Side-chain replacements in a nanobody against acyl carrier protein

The target is an acyl carrier protein from Actinomycetota.

Target sequence: MSEEIQQQLRTFIVEEIFGDSGMEVPADMPLLSGFLDSFGLMQLLNFIEDTYDVAIANREVVDENFASLGAVAAFVGRKLAGKE

Starting nanobody (the binder), numbered sequentially along the chain: EVQLVESGGGLVRAGGSLRLSCAASLRGITSNDYVVGWFRQDPGKEREFVAAINWLDGSTSYPDSVKGRFTISKDNARNAVYLQMNNLKPEDTAVYYCAVFTRDPALGRQTAYWGQGTQVTVSS

Modelled complex:
Amino acid sequence: MSEEIQQQLRTFIVEEIFGDSGMEVPADMPLLSGFLDSFGLMQLLNFIEDTYDVAIANREVVDENFASLGAVAAFVGRKLAGKE
Amino acid sequence: EVQLVESGGGLVRAGGSLRLSCAASLRGITSNDYVVGWFRQDPGKEREFVAAINWLDGSTSYPDSVKGRFTISKDNARNAVYLQMNNLKPEDTAVYYCAVFTRDPALGRQTAYWGQGTQVTVSS
Repeated sequence: MSEEIQQQLRTFIVEEIFGDSGMEVPADMPLLSGFLDSFGLMQLLNFIEDTYDVAIANREVVDENFASLGAVAAFVGRKLAGKE
Repeated sequence: EVQLVESGGGLVRAGGSLRLSCAASLRGITSNDYVVGWFRQDPGKEREFVAAINWLDGSTSYPDSVKGRFTISKDNARNAVYLQMNNLKPEDTAVYYCAVFTRDPALGRQTAYWGQGTQVTVSS
């Protein structure tokens, strides 16, 4: 489940945010260190909220949750587990 | 119009040190709001993040596997980024790439520009 979410996030980043399906995004790429600009981060957050039907509070956009693709995938998994 | 050239790679014994350099030509990049990173890749494996520095504010980021051993720094005057690698281990063997992550003014979206890589080999 987390690996599937991680791959979906990687695909969105590569294809929609960077527009280059040949680009590699390492699983450990830090997403809050400026690798995504503010528009890119907003695109990612909107994708997560729409794709998984979850809400992300501003206070949740922190390193513990967004330090890597793996961290974000685990965070999404936790949000999904808490939905009912 | 963006060109990145890595240098400083080579063969070193375990426990040794190397300093990698990335000389950057960033013609056509209109913002100083970009990140320069070092990545590495073994043949047949996914590329791995090693270090990053935000050009504007100088903040740095490292994964746990290299934290305390590797240091990224920049030289604004030379338009260069360095990776100091200390206490090298055989598992650090890889091709090391520098990359610039920024918003491409021609495309109006984010993009990454990659260097051609420099080989680092750490023998036991």

All structures here are predictions, and every binding outcome is inferred from them rather than measured.

(1) Ala52Val + Gln110Thr is expected to leave the binder holding the target far less tightly than its parent, the starting design. In the parent, Ala52 in CDR2 rests against target Phe35. Gln110 in CDR3 lies against target Phe18, Leu36 and Asp37 and hydrogen-bonds to the backbone of Phe35 and Asp37. The candidate cannot be placed reliably on the target. Threonine may be too short to make those bonds, and valine may crowd target Phe35, but their effects are not separated.

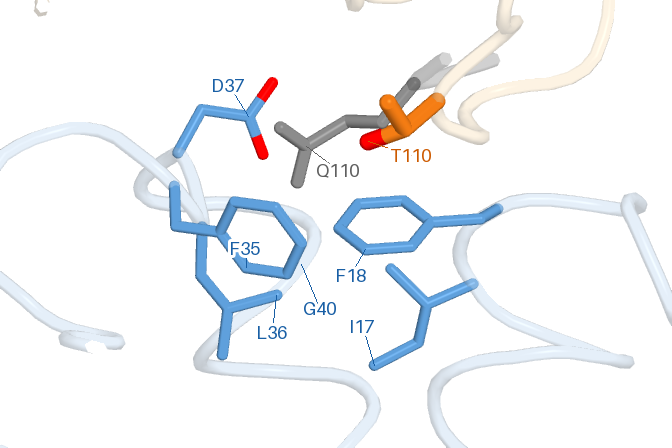
Gln110Thr near target Phe18, Phe35, Leu36 and Asp37, with the old side chain gray, the new one orange and target residues blue. Here and below, any dashes link polar atoms that lie close in one sampled model; the text follows the consensus of the predictions, so the two can differ.

(2) Next to the parent, the Phe101Glu + Arg103Ile candidate is predicted to bind far worse. In the parent's CDR3, Phe101 meets a hydrophobic cluster of target Phe18, Met23, Met29 and Phe35, while Arg103 forms a salt bridge with target Asp37 and touches target Phe39. No dependable complex emerges for the candidate. Burying a carboxylate among nonpolar groups is plausibly costly, and isoleucine cannot supply the charge pair.

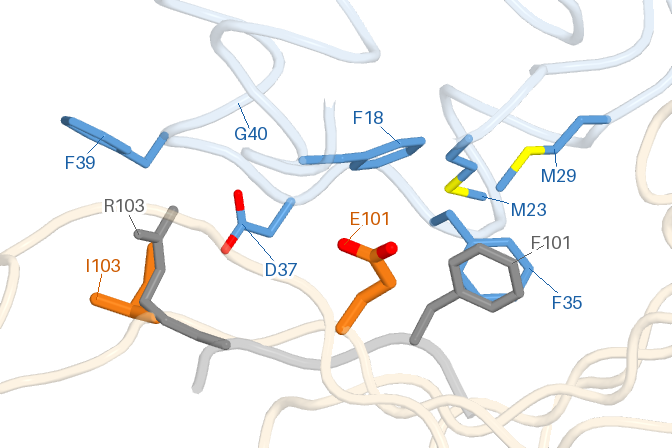
Phe101Glu + Arg103Ile with target Phe18, Met23, Met29, Phe35, Asp37 and Phe39.

(3) With Arg103Gly + Arg109Leu, computed binding comes out weaker than for the parent. Both replacements remove CDR3 arginines, one paired with target Asp37 and the other lying against target Gly19. The candidate's position on the target is uncertain, but losing positive charge beside an acidic surface is a reasonable explanation.

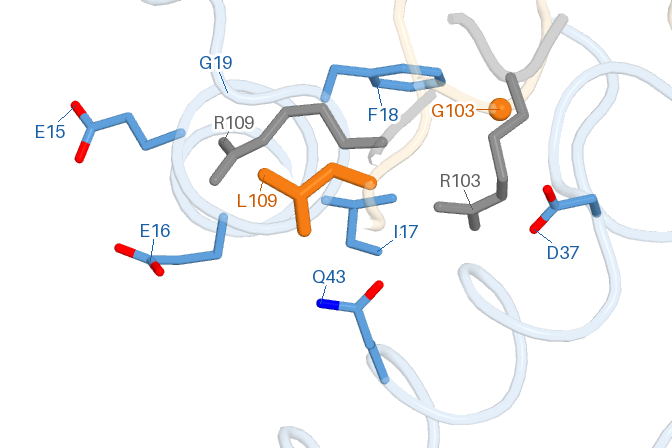
Arg103Gly + Arg109Leu with target Glu15, Glu16, Gly19 and Asp37.

(4) According to the prediction, Phe101Val + Arg103Lys makes the binder about as good at holding the target as before. Val101 keeps target Phe18, Met23 and Phe35 but not Met29, and Lys103 only grazes target Asp37, without the salt bridge. In the binder's framework, Phe39 gains contact with target Met29 and Trp114 with target Met23. The cluster seems to accept a smaller hydrophobic residue, perhaps because these neighbours compensate. The starting design remains the parent.

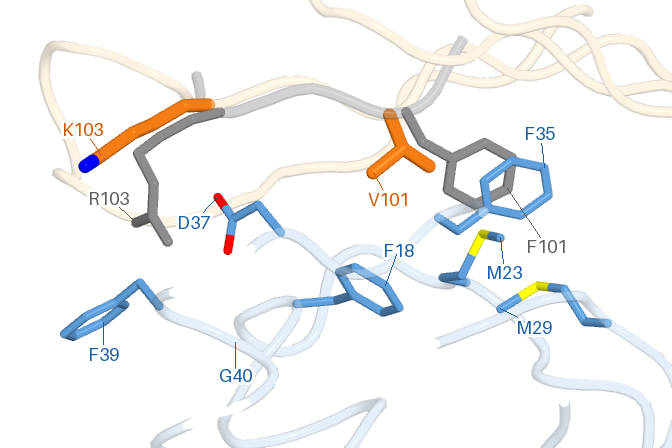
Phe101Val + Arg103Lys with target Phe18, Met23, Met29, Phe35 and Asp37.

(5) Ser61Arg + Phe101Val + Arg109Lys is expected to leave the binder holding the target more tightly. Where Ser61 in CDR2 only brushes target Pro30 and Ser33, arginine lies against both, hydrogen-bonds to the Ser33 backbone and pairs with target Asp63. Val101 retains target Phe18 and Phe35, while binder Phe39 and Trp114 again take up the methionines. Lys109 exchanges target Gly19 for a hydrogen bond to the Glu15 backbone and contact with Glu16, an acidic setting suited to its amine. Any of the three may contribute, and all pass into the new parent.

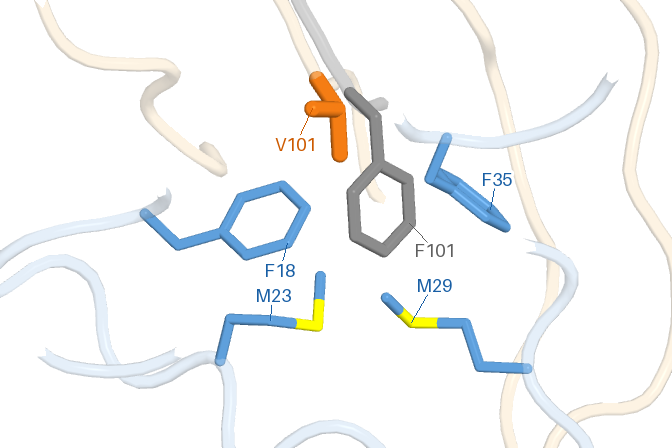
Phe101Val with target Phe18, Met23, Met29 and Phe35.

(6) Next to the parent, the Val35Asp + Arg103His + Thr111Glu candidate binds far worse in the prediction. In CDR1, binder Asp35 puts a charge where valine meets the ring of target Phe35. His103 touches target Asp37 without a salt bridge, and Glu111 lacks even threonine's slight contact with target Phe18 and Ser21. Binder Lys109 also leaves target Glu15 and Glu16. Added negative charge probably suits neither the aromatic ring nor the acidic surroundings.

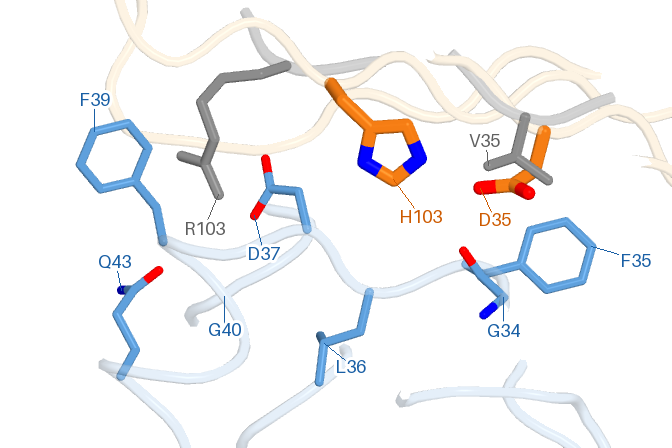
Val35Asp + Arg103His with target Gly34, Phe35, Asp37 and Phe39.

(7) With Val35Leu + Arg61Gln, modelled binding comes out weaker than for the parent. Leu35 keeps target Phe35 and adds Gly34. Gln61 preserves the contact with target Pro30 and the bond to the Ser33 backbone, but forms no salt bridge with target Asp63. Binder Lys109 shifts its hydrogen bond from target Glu15 to Glu16. The cost could come from extra bulk at binder position 35, the lost charge at 61, or both.

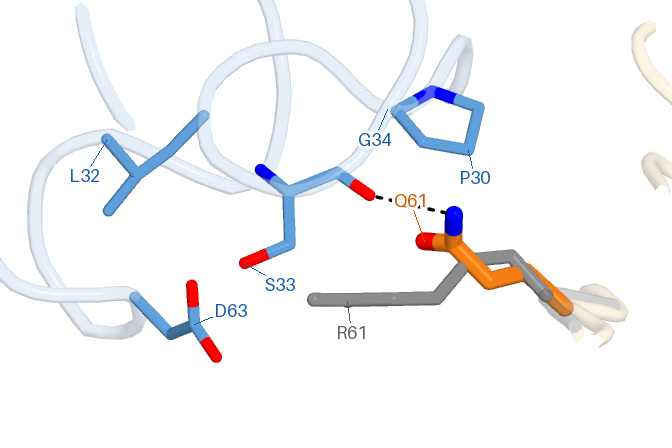
Arg61Gln with target Pro30, Ser33 and Asp63.

(8) According to the prediction, Ala52Pro + Val101His makes the binder much worse at holding the target. Both parent residues touch target Phe35, and Val101 also meets target Phe18. The candidate has no trustworthy bound arrangement. Proline may distort the strand leading into the CDR2 loop, while histidine brings a polar ring to a site that appears to prefer hydrocarbon.

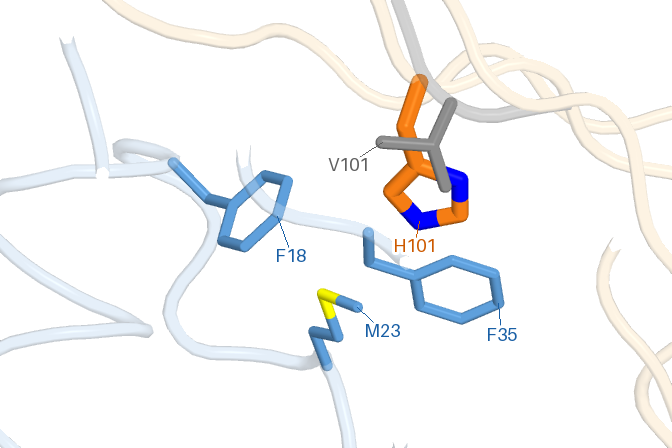
Val101His with target Phe18, Met23 and Phe35.

(9) Arg61Gly + Ala112Gly is predicted to leave the binder holding the target less tightly. Gly61 gives up arginine's contacts with target Pro30, Ser33 and Asp63. In CDR3, Ala112 makes a backbone hydrogen bond to target Ser21 and rests on Met23, whereas Gly112 only skims the methionine. Binder Glu46 gains contacts with target Pro26 and Ala27, but these apparently do not offset the lost side chains and the likely added flexibility.

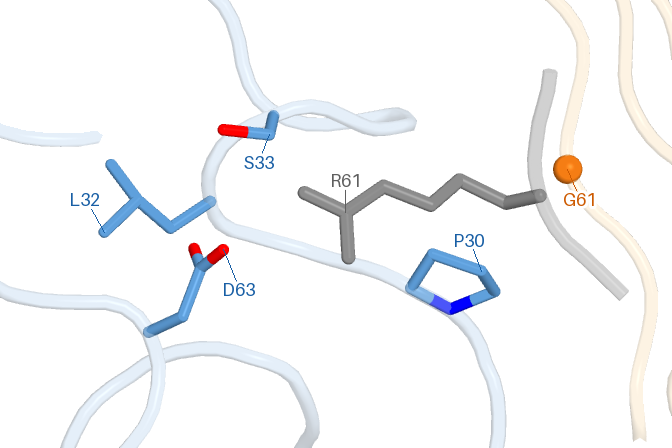
Arg61Gly with target Pro30, Ser33 and Asp63.

(10) Next to the parent, the Arg103Lys + Gly108Asn candidate is computed to bind worse. Lys103 still touches target Asp37 but loses the salt bridge and target Phe39. That ring now meets Asn108, at a CDR3 position with no stable contact in the parent, and binder Lys109 releases target Glu15 and Glu16. Lysine may not match arginine's reach and geometry, or the loop may need glycine's backbone freedom at 108.

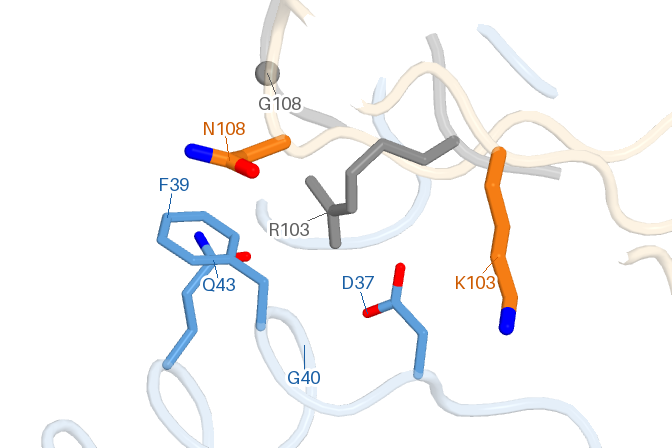
Arg103Lys + Gly108Asn with target Asp37, Phe39, Gly40 and Gln43.

(11) With Ile29Val + Arg61Ser, predicted binding comes out stronger than for the parent. Binder position 29, in CDR1, has no lasting target contact with either side chain. The restored Ser61 touches target Pro30 but lacks arginine's bonds to target Ser33 and Asp63. The contacts do not explain the gain, although they suggest that those bonds are dispensable. This candidate becomes the parent, differing from the start by Val29, Val101 and Lys109.

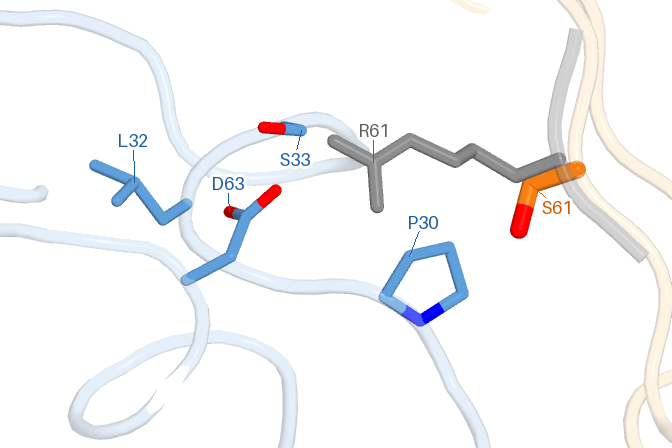
Arg61Ser with target Pro30, Ser33 and Asp63.

(12) According to the prediction, Val35Ile + Thr111Ile makes the binder worse at holding the target. Ile35 adds target Gly34 to the existing contact with target Phe35. Thr111 lightly touches target Phe18 and Ser21, and Ile111 grazes only the former. In the framework, binder Phe49 gains target Pro26 while binder Pro63 loses target Asp28. The larger side chains may shift how the binder sits, but no clear cause stands out.

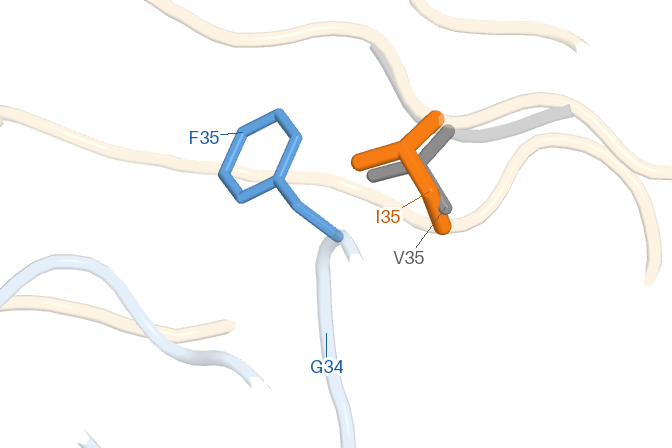
Val35Ile with target Gly34 and Phe35.

(13) Val35Thr + Lys109Arg + Thr111Tyr is expected to leave the binder less tightly bound. Thr35 stays on target Phe35 and hydrogen-bonds to the Gly34 backbone, and Tyr111 lies against target Asp20 and Ser21. Arg109, however, returns to target Gly19 in place of Glu15 and Glu16, and binder Pro63 again parts from target Asp28. The new contacts may be worth less than the lysine interactions given up.

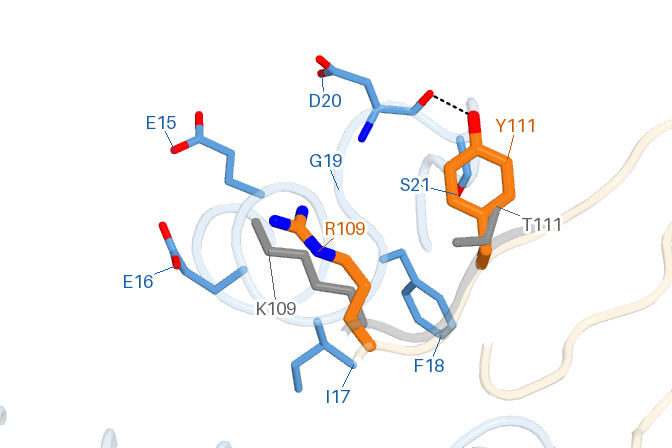
Lys109Arg + Thr111Tyr with target Glu15, Glu16, Gly19, Asp20 and Ser21.

(14) Next to the parent, the Val35Ile + Gly108Glu candidate is predicted to bind far worse. Ile35 again reaches target Gly34 as well as Phe35, and Glu108 makes only glancing contact with target Phe39 and Gln43. Although binder Arg47 gains target Glu24, binder Ala112 and Trp114 lose their hydrogen bonds with target Ser21. Glutamate in place of glycine may reshape CDR3 and be repelled by the acidic target.

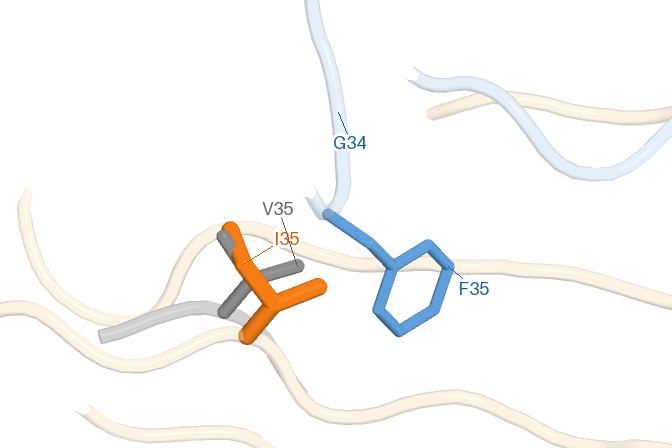
Val35Ile with target Gly34 and Phe35.

(15) With Gly108Glu + Ala112Ile, computed binding comes out much weaker than for the parent. Glu108 again scarcely reaches target Phe39 and Gln43. Ile112 touches target Phe18 in addition to Met23, but the hydrogen bonds from binder positions 112 and 114 to target Ser21 disappear. Candidate 14 shares both Glu108 and this loss, which points toward the glutamate without isolating it.

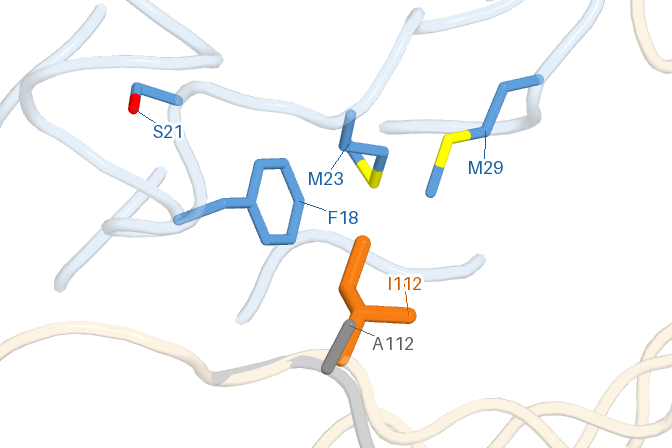
Ala112Ile with target Phe18, Ser21, Met23 and Met29.

(16) According to the prediction, Ser61Asp + Gln110Tyr makes the binder far worse at holding the target. Asp61 touches target Pro30, as serine does. Tyr110 spreads onto target Ile17 and Gly40 and bonds to Asp37, but loses the hydrogen bonds that Gln110 makes with the backbone of target Ile17 and Phe35. Binder Val101 also loses target Phe18, and binder Lys109 its bond to target Glu15. The ring may be too large for the site, and Asp61 may be repelled by nearby target Asp63.

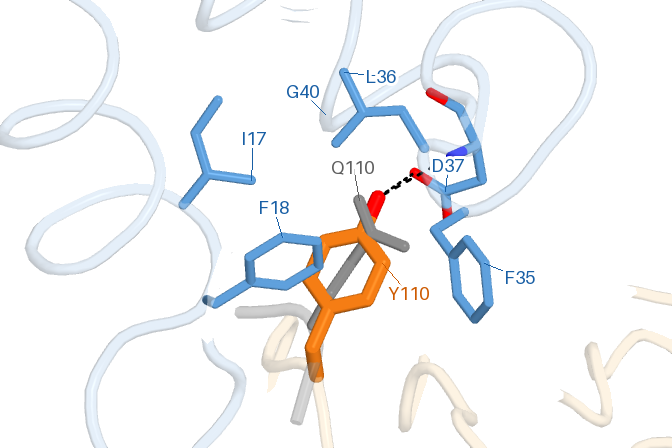
Gln110Tyr with target Ile17, Phe18, Phe35, Leu36, Asp37 and Gly40.

(17) Asp104Asn + Thr111Ile is expected to leave the binder holding the target more tightly. Position 104 in CDR3 makes no stable target contact before or after, while Ile111 settles against target Ser21, which threonine only brushes. Binder Lys109 no longer lies against target Glu16, though the two form a salt bridge. Removing a negative charge may ease repulsion from the acidic target. Ile111 may also help, but it appears in the less favorable candidate 12 too. Both replacements enter the new parent.

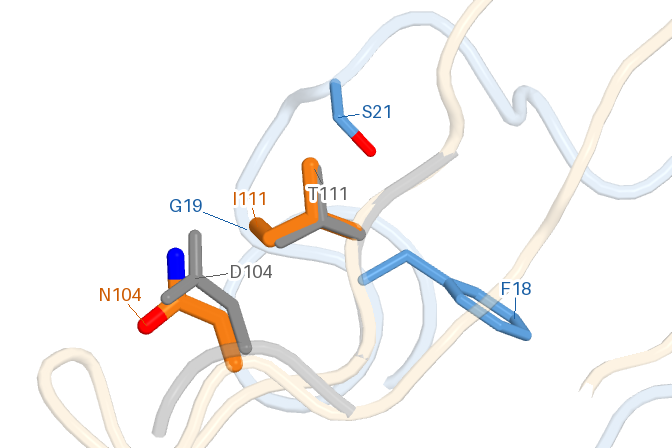
Asp104Asn + Thr111Ile with target Phe18, Gly19 and Ser21.

(18) Next to the parent, the Ala52Arg + Ser61Asn + Lys109Met candidate is modelled as binding far worse. In the parent, Ala52 touches target Phe35, Ser61 touches target Pro30, and Lys109 engages target Glu15 and Glu16. The candidate's placement is too uncertain for new contacts to be read. Arginine probably does not fit the space alanine occupies, and methionine lacks the amine behind lysine's hydrogen bond and salt bridge.

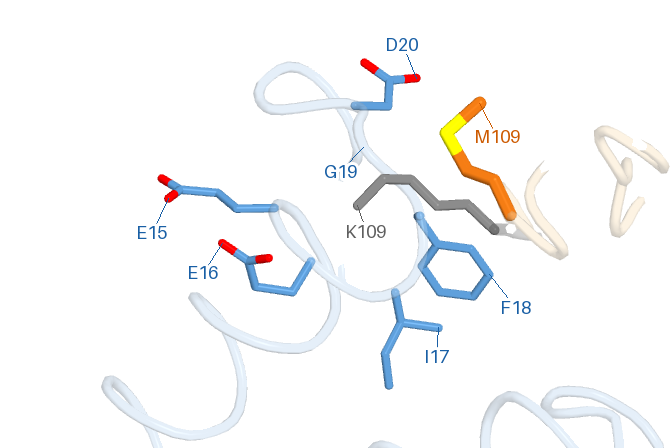
Lys109Met with target Glu15, Glu16, Gly19 and Asp20.

(19) With Asp33Asn + Val35Ile + Thr102Ile, predicted binding comes out about equal to the parent's. Binder positions 33 in CDR1 and 102 in CDR3 have no persistent target contact in either form. Ile35 once more adds target Gly34 to Phe35, and binder Arg103 loses target Phe39. Isoleucine at 35 may be harmless here, or its cost may be offset by a companion change such as removing the acid. The parent is retained.

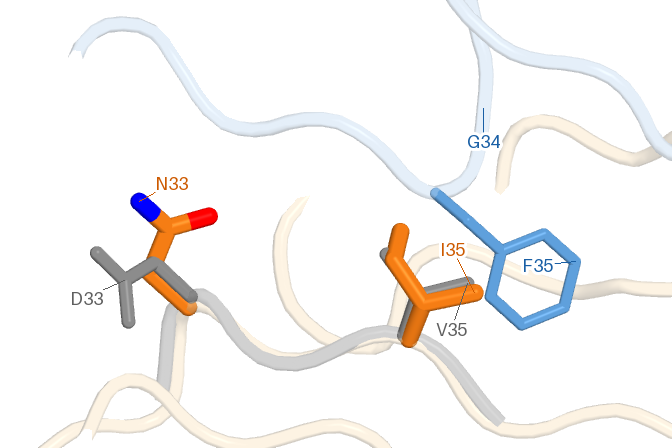
Asp33Asn + Val35Ile with target Gly34 and Phe35.

The best design overall is candidate 17, which carries Ile29Val + Phe101Val + Asp104Asn + Arg109Lys + Thr111Ile relative to the start. It is predicted to bind far better than the starting design, and its interface is modelled with confidence.

Final sequence: EVQLVESGGGLVRAGGSLRLSCAASLRGVTSNDYVVGWFRQDPGKEREFVAAINWLDGSTSYPDSVKGRFTISKDNARNAVYLQMNNLKPEDTAVYYCAVVTRNPALGKQIAYWGQGTQVTVSS

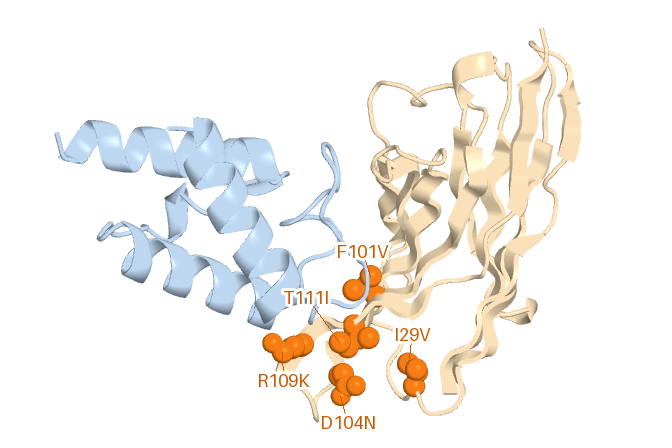
The whole final complex, with the target pale blue, the binder pale orange and side chains that differ from the start as orange spheres.

The predictions favor a binder that covers target Phe18, Met23, Met29 and Phe35 with nonpolar side chains. Compact Val35, Ala52, Val101 and Ala112 share this role with the binder's framework aromatics Phe39, Phe49 and Trp114. Around that patch, they favor Gln110 for its hydrogen bonds to the target backbone, Arg103 opposite target Asp37, and Lys109 beside target Glu15 and Glu16. The preferred CDR3 also keeps Gly108 and lies along target Ser21, which binder Ile111 touches and binder Ala112 and Trp114 hydrogen-bond. Serine suffices at binder position 61, and the best design has neutral asparagine at 104.

Because every candidate combines replacements, what to avoid is inferred from combinations. The predictions disfavor new acidic residues at binder positions 35, 61, 101, 108 and 111, polar groups at 101, anything larger than alanine at 52, and the loss of Gln110 or Gly108. Larger side chains at 35, 110 and 112 touch more of the target, yet no candidate carrying one is predicted to bind better than its parent.